Engineer: How does a binder grip a strand surface where exposed phenylalanines, which favor burial, lie among serines, threonines and charged residues that are comfortable in water? That is the problem posed by this Flavobacterium lipocalin-like domain-containing protein.

The target sequence is MKKIVRILGVTLSLIVLASCSKDDDNNPDTGVTESNLKGTYAYTSVSVQEAVDLNGDGVKNNDLKKEGYKICTLDNLIEITEKNYSFVLQGTQCSSSETPIVFTYKLDKDKKTITLLLDGQNAGELTNIEFFDFNGTKTYQYQSYDADLKQNVVYGMTATK

The starting 94-residue minibinder is MSLVDQGIEDLEELLESDELTDDDKDSVREAIELLRKVDPASVTFDGNNAKFFLIFFIVSLIAEIIADAAAGEDPSEKREILRSFIDGLRDLVN

Structure prediction before any mutation:
Amino acid sequence: MKKIVRILGVTLSLIVLASCSKDDDNNPDTGVTESNLKGTYAYTSVSVQEAVDLNGDGVKNNDLKKEGYKICTLDNLIEITEKNYSFVLQGTQCSSSETPIVFTYKLDKDKKTITLLLDGQNAGELTNIEFFDFNGTKTYQYQSYDADLKQNVVYGMTATK
Amino acid sequence: MSLVDQGIEDLEELLESDELTDDDKDSVREAIELLRKVDPASVTFDGNNAKFFLIFFIVSLIAEIIADAAAGEDPSEKREILRSFIDGLRDLVN
């Protein structure tokens, strides 16, 4: 049963409200806003719909961390502020010349999409963003197409601290 | 095999690790018991399914706790996050 929250405007003159809207939707609410997303995050999950075998062990997995996918990228942290979306380098570097990248960004709340900007130019889009707060632990996810895997990859982020 | 069944199988494998404390193992067993209550058809691969994300988050986090313990690293922050995810799963199941 979906909870329907209706804000009655001035038309609700007689407050004969037995509004018994039970909050029984087991899915956490998603508010994709700058205020909710602010924080420092680590990559916690990386998954695909069609299981793949990238490490050659003969076992296909939906969980790409089991397949060794992009370890040097997934070691990094993401810092989101009101203005910036930043890669904070840590762990194994992808190359000795790798440097931190600080993007500005625009959030489209209706499309649940972040556009990353570098020097004012579109540097990429994070799509299908969802935000969940699991008992004080903030998480968000986004999708990005991987041409080598020929499908979207879902990245799950967990706030550190 | 459903995503729920895969998650349970992964957790049962992780439960065998000598790197987990007794408290860690209790957490893994709780996650398994909660997942056994989930209708496998209710977990699909999409962006709105909190149960889907919690399965992957919990499995990955326990694997990281094991890796930290094996490396002599302190996994205490990850244990706090694991508790939050297990509590979230409990709320979604109950």

Analyst: Every structure and outcome here is predicted, with no binding measurements behind it. Binder helices 3 and 4 supply most of the initial interface, laying hydrophobic side chains over target Phe132, Phe134 and nearby threonines. Binder Asp10 and Glu64 pair with target Lys66 and Lys65, respectively.

Engineer: The first round is Phe45→Leu + Leu54→Trp, in a loop and helix 3. How does it fare?

Analyst: It ranks worse. Binder Phe45 originally rests on target Ser47, Val48, Gln49 and Val154, and Leu54 on target Phe134. The variant cannot be placed reliably, so lost ring contact and added bulk are both possible causes. The starting design remains the current lead.

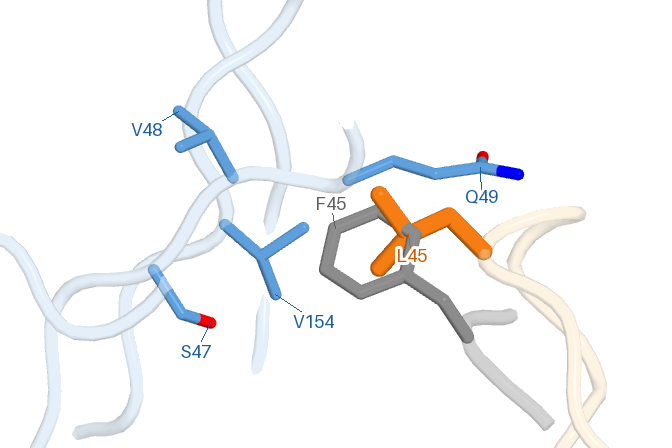
Phe45→Leu near target Ser47, Val48, Gln49 and Val154, with the old side chain gray, the new one orange and target residues blue. Only one of the repeated predictions is pictured each time, with dashes for its possible hydrogen bonds; the description keeps to bonds found in a majority of the models.

Engineer: What about Ser84→Asn, in helix 4?

Analyst: The predicted effect is positive, and this becomes the current lead. Serine hydrogen-bonds to target Thr137. Asparagine keeps that bond and also engages target loop residue Asn135 through packing and hydrogen bonds involving the backbone. Its longer, neutral amide plausibly suits this polar rim.

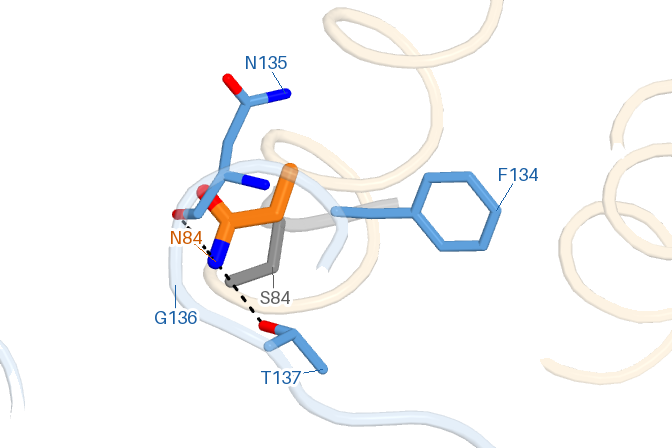
Ser84→Asn beside target Asn135 and Thr137.

Engineer: And Ala50→Gln + Phe56→Tyr, both in helix 3?

Analyst: The pair is predicted to be tolerated, without gain, and is not kept. Glutamine lies against target Phe132 and Phe134, as alanine does. Tyrosine preserves the ring's contacts with target Ser47 and Asp63 and adds Ser45, but its hydroxyl shows no hydrogen bond to the target.

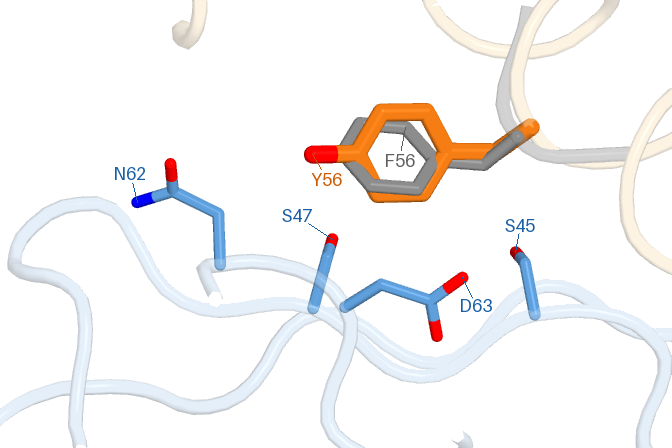
Phe56→Tyr among target Ser45, Ser47, Asn62 and Asp63.

Engineer: What comes of Glu64→Asp + Phe85→Tyr, in helices 3 and 4?

Analyst: This ranks worse than the current lead, and the binder shifts. Aspartate keeps the salt bridge to target Lys65 and also touches target Arg6. Phe85 nestles against target Phe134, Thr137, Thr139 and Thr158, whereas tyrosine hydrogen-bonds to the last two. Those bonds may not repay the cost of shedding water, though the shorter acid could equally be responsible.

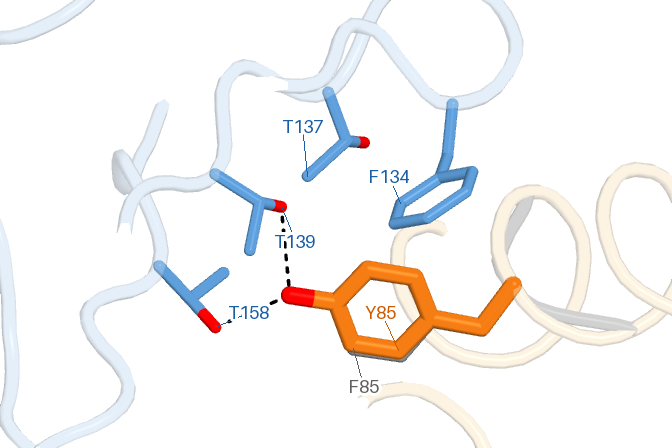
Phe85→Tyr among target Phe134, Thr137, Thr139 and Thr158, with the old binder overlaid on the new pose.

Engineer: How about Phe52→Leu + Leu54→Phe, in helix 3?

Analyst: Together they are predicted to be severely damaging. In the current lead, Phe52 only grazes target Ser47, Gln141 and Val154, while Leu54 sits against target Phe134. No dependable pose emerges for the variant, and this round cannot separate the substitutions.

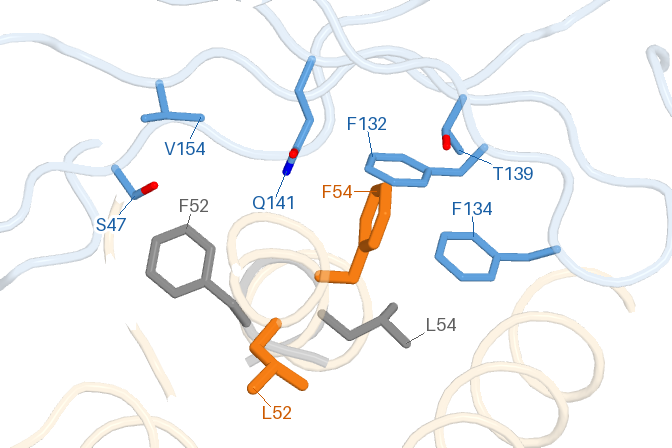
Phe52→Leu + Leu54→Phe near target Ser47, Phe134, Gln141 and Val154.

Engineer: What does Glu77→Ile + Glu80→Ala do in helix 4?

Analyst: The ranking is about level, so the current lead stays. Glu77 brushes target Thr160 and Lys161, a contact isoleucine gives up. Neither residue at binder position 80 touches the target consistently. These acids appear to contribute little.

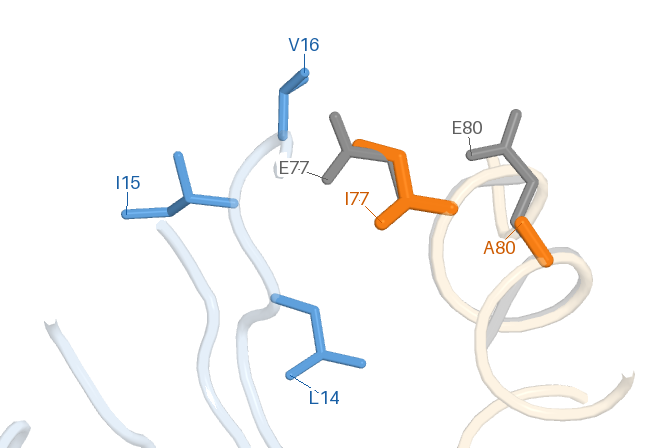
Glu77→Ile + Glu80→Ala with target Leu14, Ile15 and Val16, the old binder overlaid on the new pose.

Engineer: And Glu80→Gln + Ile81→Leu, in the same helix?

Analyst: The predicted effect is negative, so neither is kept. Position 80 still has no lasting target contact, and leucine meets target Thr137 and Thr158 just as isoleucine does. The pose moves, bringing a backbone hydrogen bond between binder Asp46 and target Gln143 and separating binder Asp10 from the like-charged target Asp63. These contacts do not explain the decline.

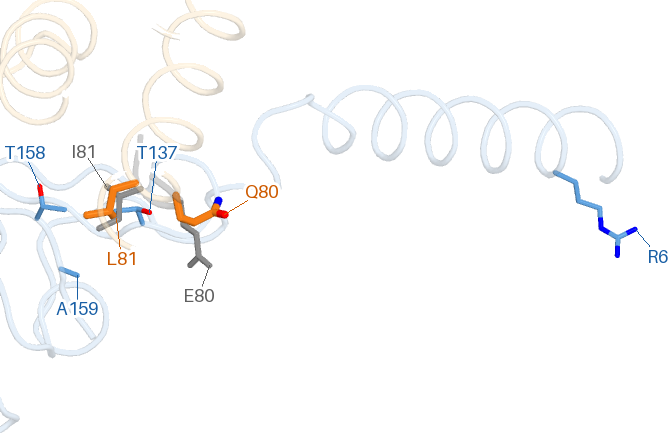
Glu80→Gln + Ile81→Leu near target Thr137, Thr158 and Ala159.

Engineer: What happens with Leu54→Phe alone?

Analyst: It is predicted to diminish binding sharply and is dropped. Leucine's contact with target Phe134 gives way to a complex with no trustworthy arrangement. This substitution is therefore enough to account for the earlier result with Phe52→Leu. A rigid ring may not fit where the smaller, branched leucine does.

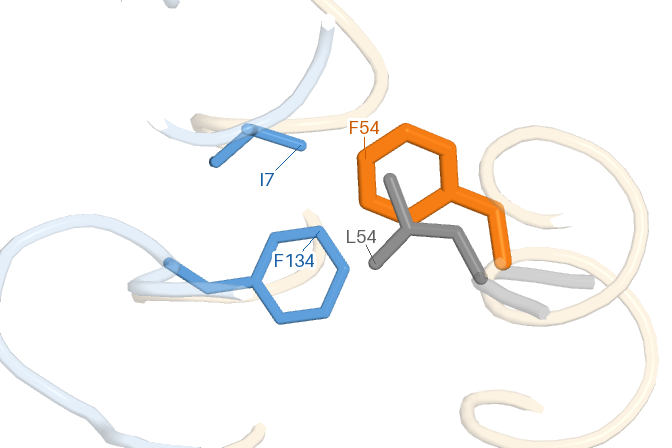
Leu54→Phe with target Ile7 and Phe134.

Engineer: How does Asn84→Glu fare in helix 4?

Analyst: It ranks far worse, and asparagine stays. The current lead bonds to target Asn135 and Thr137 here, but the variant has no convincing pose. Serine and asparagine can both donate a side-chain hydrogen bond. Charged glutamate cannot, and it is longer, so either difference might matter.

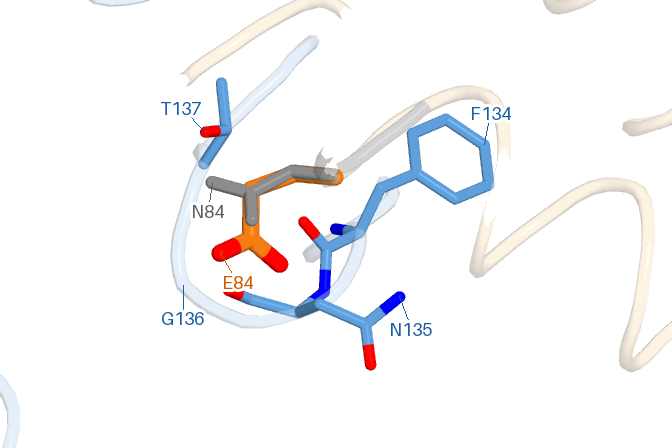
Asn84→Glu near target Asn135 and Thr137, with the variant overlaid on the earlier pose.

Engineer: What about Leu61→Met, in helix 3?

Analyst: That is predicted to be advantageous and joins the current lead. Leucine makes no persistent target contact, while methionine just reaches target Thr44. The flexible chain may fill the interface edge better, but so light a touch hardly explains the gain.

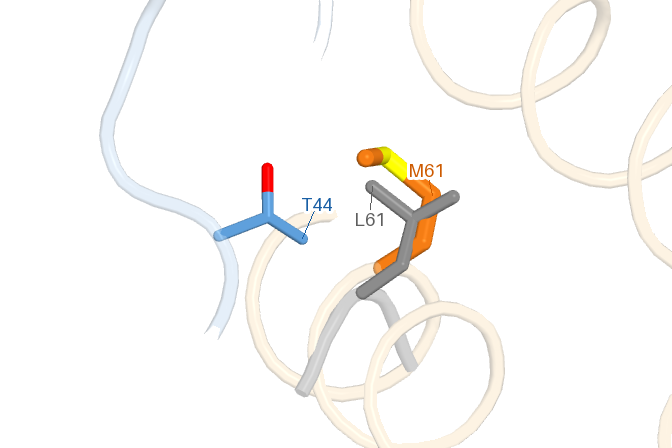
Leu61→Met beside target Thr44.

Engineer: And Ile81→Val, in helix 4?

Analyst: The predicted effect is neutral, and isoleucine is retained. Valine holds on to target Thr137 but loses Thr158, suggesting that contact is dispensable here. Both side chains branch next to the backbone, unlike leucine, although leucine appears only in a paired substitution.

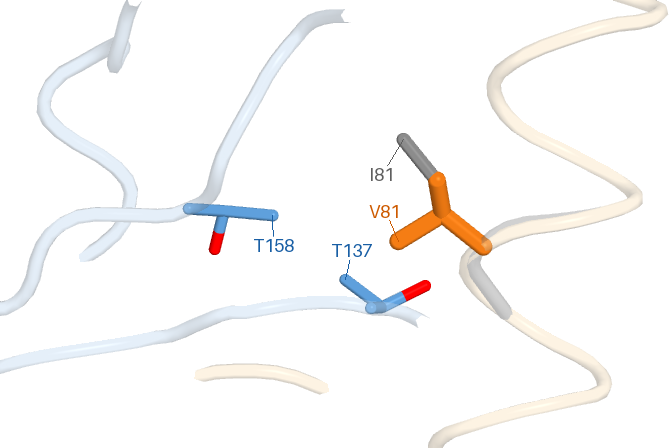
Ile81→Val near target Thr137 and Thr158, with the old binder overlaid on the new pose.

Engineer: What is the outcome of Ala50→Lys + Phe53→Arg, in helix 3?

Analyst: The pair is predicted to boost binding, and both are carried forward. Lysine keeps alanine's contacts with target Phe132 and Phe134. Phe53 lies against target Glu130, Phe132 and Gln141. Arginine contacts target Phe132, Phe134, Tyr140 and Gln141, and hydrogen-bonds to Gln141, Thr139 and the backbone of Glu130 and Thr139. Binder Asn48 also meets target Glu130, while binder Phe57 trades target Phe134 for Met157. Arginine can both cover rings and donate hydrogen bonds, which may suit this mixed surface, but neither substitution is isolated.

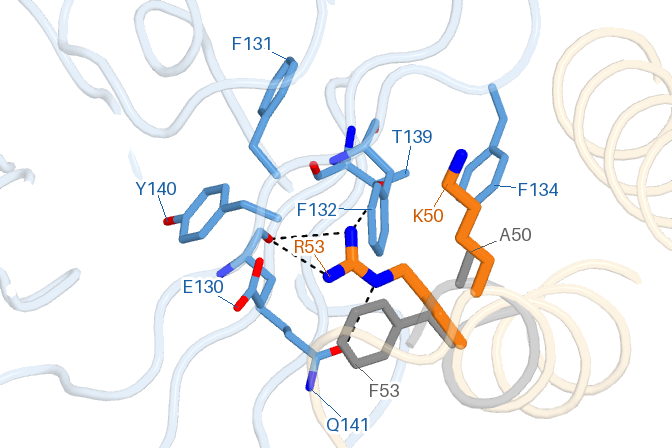
Ala50→Lys + Phe53→Arg near target Glu130, Phe132, Phe134, Thr139 and Gln141.

Engineer: How about Asn48→Lys + Phe52→Ile, in the loop and helix 3?

Analyst: This ranks better and becomes the current lead. Lysine keeps the contact with target Glu130, an opposite charge, though it also approaches target Lys112. Isoleucine gives up phenylalanine's faint target contacts. Binder Phe56 gains target Ser45 and Phe57 regains target Phe134, while binder Arg53 loses Phe134 and hydrogen bonds to Thr139 and the Glu130 backbone. Charge matching or repacking could be behind the gain.

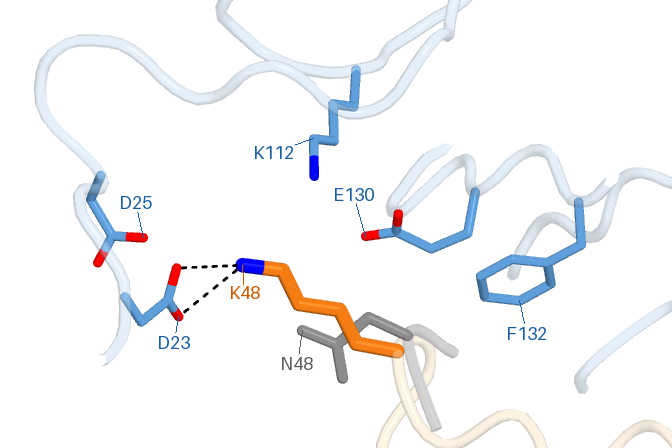
Asn48→Lys near target Lys112, Glu130 and Phe132.

Engineer: What does Phe57→Tyr do in helix 3?

Analyst: It is predicted to be tolerated, with no advantage, so phenylalanine stays. Both rings cover target Thr44, Ser45, Phe134, Thr139 and Gly156. The ring seems to do the work, with the hydroxyl merely accommodated.

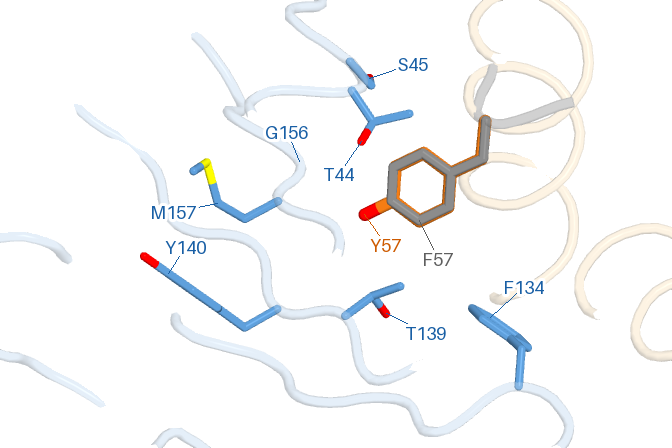
Phe57→Tyr among target Thr44, Ser45, Phe134, Thr139 and Gly156.

Engineer: And Lys48→Glu + Leu54→Met, in the loop and helix 3?

Analyst: The predicted effect is strongly negative, and neither is kept. Where lysine rests against target Glu130, glutamate puts like charges together. Methionine still touches target Phe134, but binder Lys50 loses that ring and binder Phe56 loses target Ser45. Repulsion is a plausible cause, though methionine may share the blame.

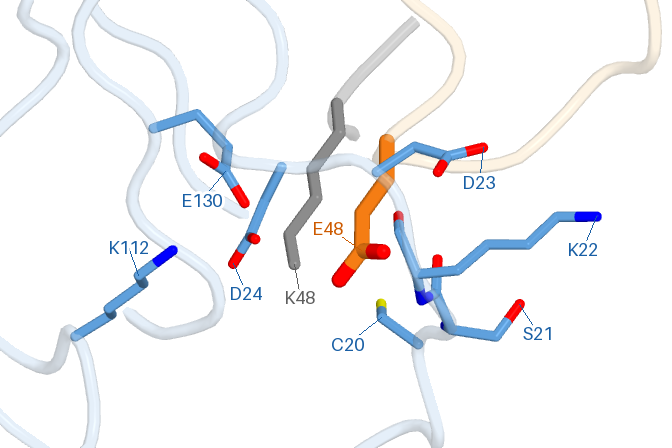
Lys48→Glu near target Lys112 and Glu130.

Engineer: What about Glu77→Asp, in helix 4?

Analyst: The ranking is essentially unchanged, so glutamate remains. In the current lead it touches target Lys161 and hydrogen-bonds to its backbone, while aspartate forms a salt bridge instead. Given the earlier isoleucine result, this position seems permissive.

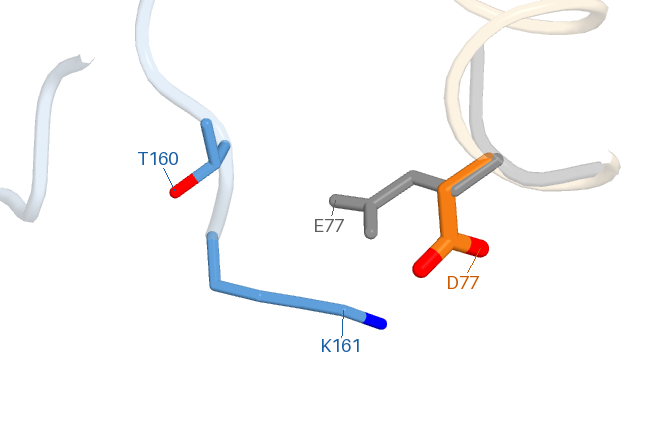
Glu77→Asp beside target Thr160 and Lys161.

Engineer: Which design is best overall?

Analyst: The one carrying Asn48→Lys + Ala50→Lys + Phe52→Ile + Phe53→Arg + Leu61→Met + Ser84→Asn. It ranks far better than the start, and its interface is predicted with confidence.

Its sequence is MSLVDQGIEDLEELLESDELTDDDKDSVREAIELLRKVDPASVTFDGKNKKIRLIFFIVSMIAEIIADAAAGEDPSEKREILRNFIDGLRDLVN

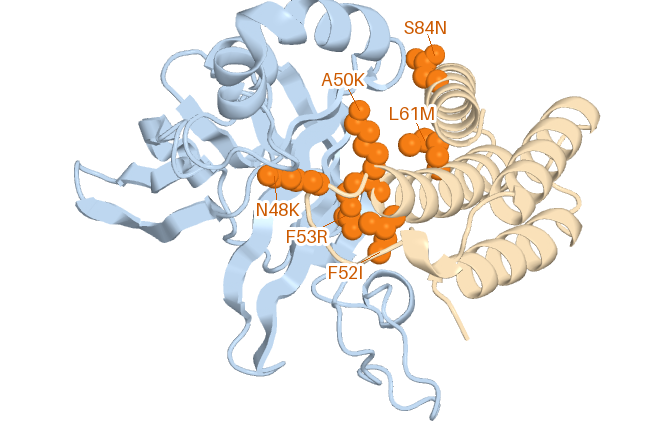
The whole final complex, with the target pale blue, the binder pale orange and substituted side chains as orange spheres.

Engineer: So what does this target want from a binder?

Analyst: The predictions favor a hydrophobic center with a well-matched polar rim. Binder Leu54, Phe57 and Phe85 surround target Phe134, with Phe45, Phe56 and Ile81 extending the packing. Tyrosine is acceptable at 57, as is valine at 81. At the rim, they favor a neutral amide at 84 for target Asn135 and Thr137, and methionine at 61. As parts of paired substitutions, they also favor lysine at 48 by target Glu130, and lysine at 50 and arginine at 53 over target Phe132. Binder Asp10, Ser60 and Glu64 hold the target's Lys65 and Lys66 region, while positions 77 and 80 appear forgiving.

The clearest things to avoid are phenylalanine at 54 and glutamate at 84. Tryptophan or methionine at 54, leucine at 45 or 81, an acid at 48, aspartate at 64 and tyrosine at 85 are suspect only from paired substitutions.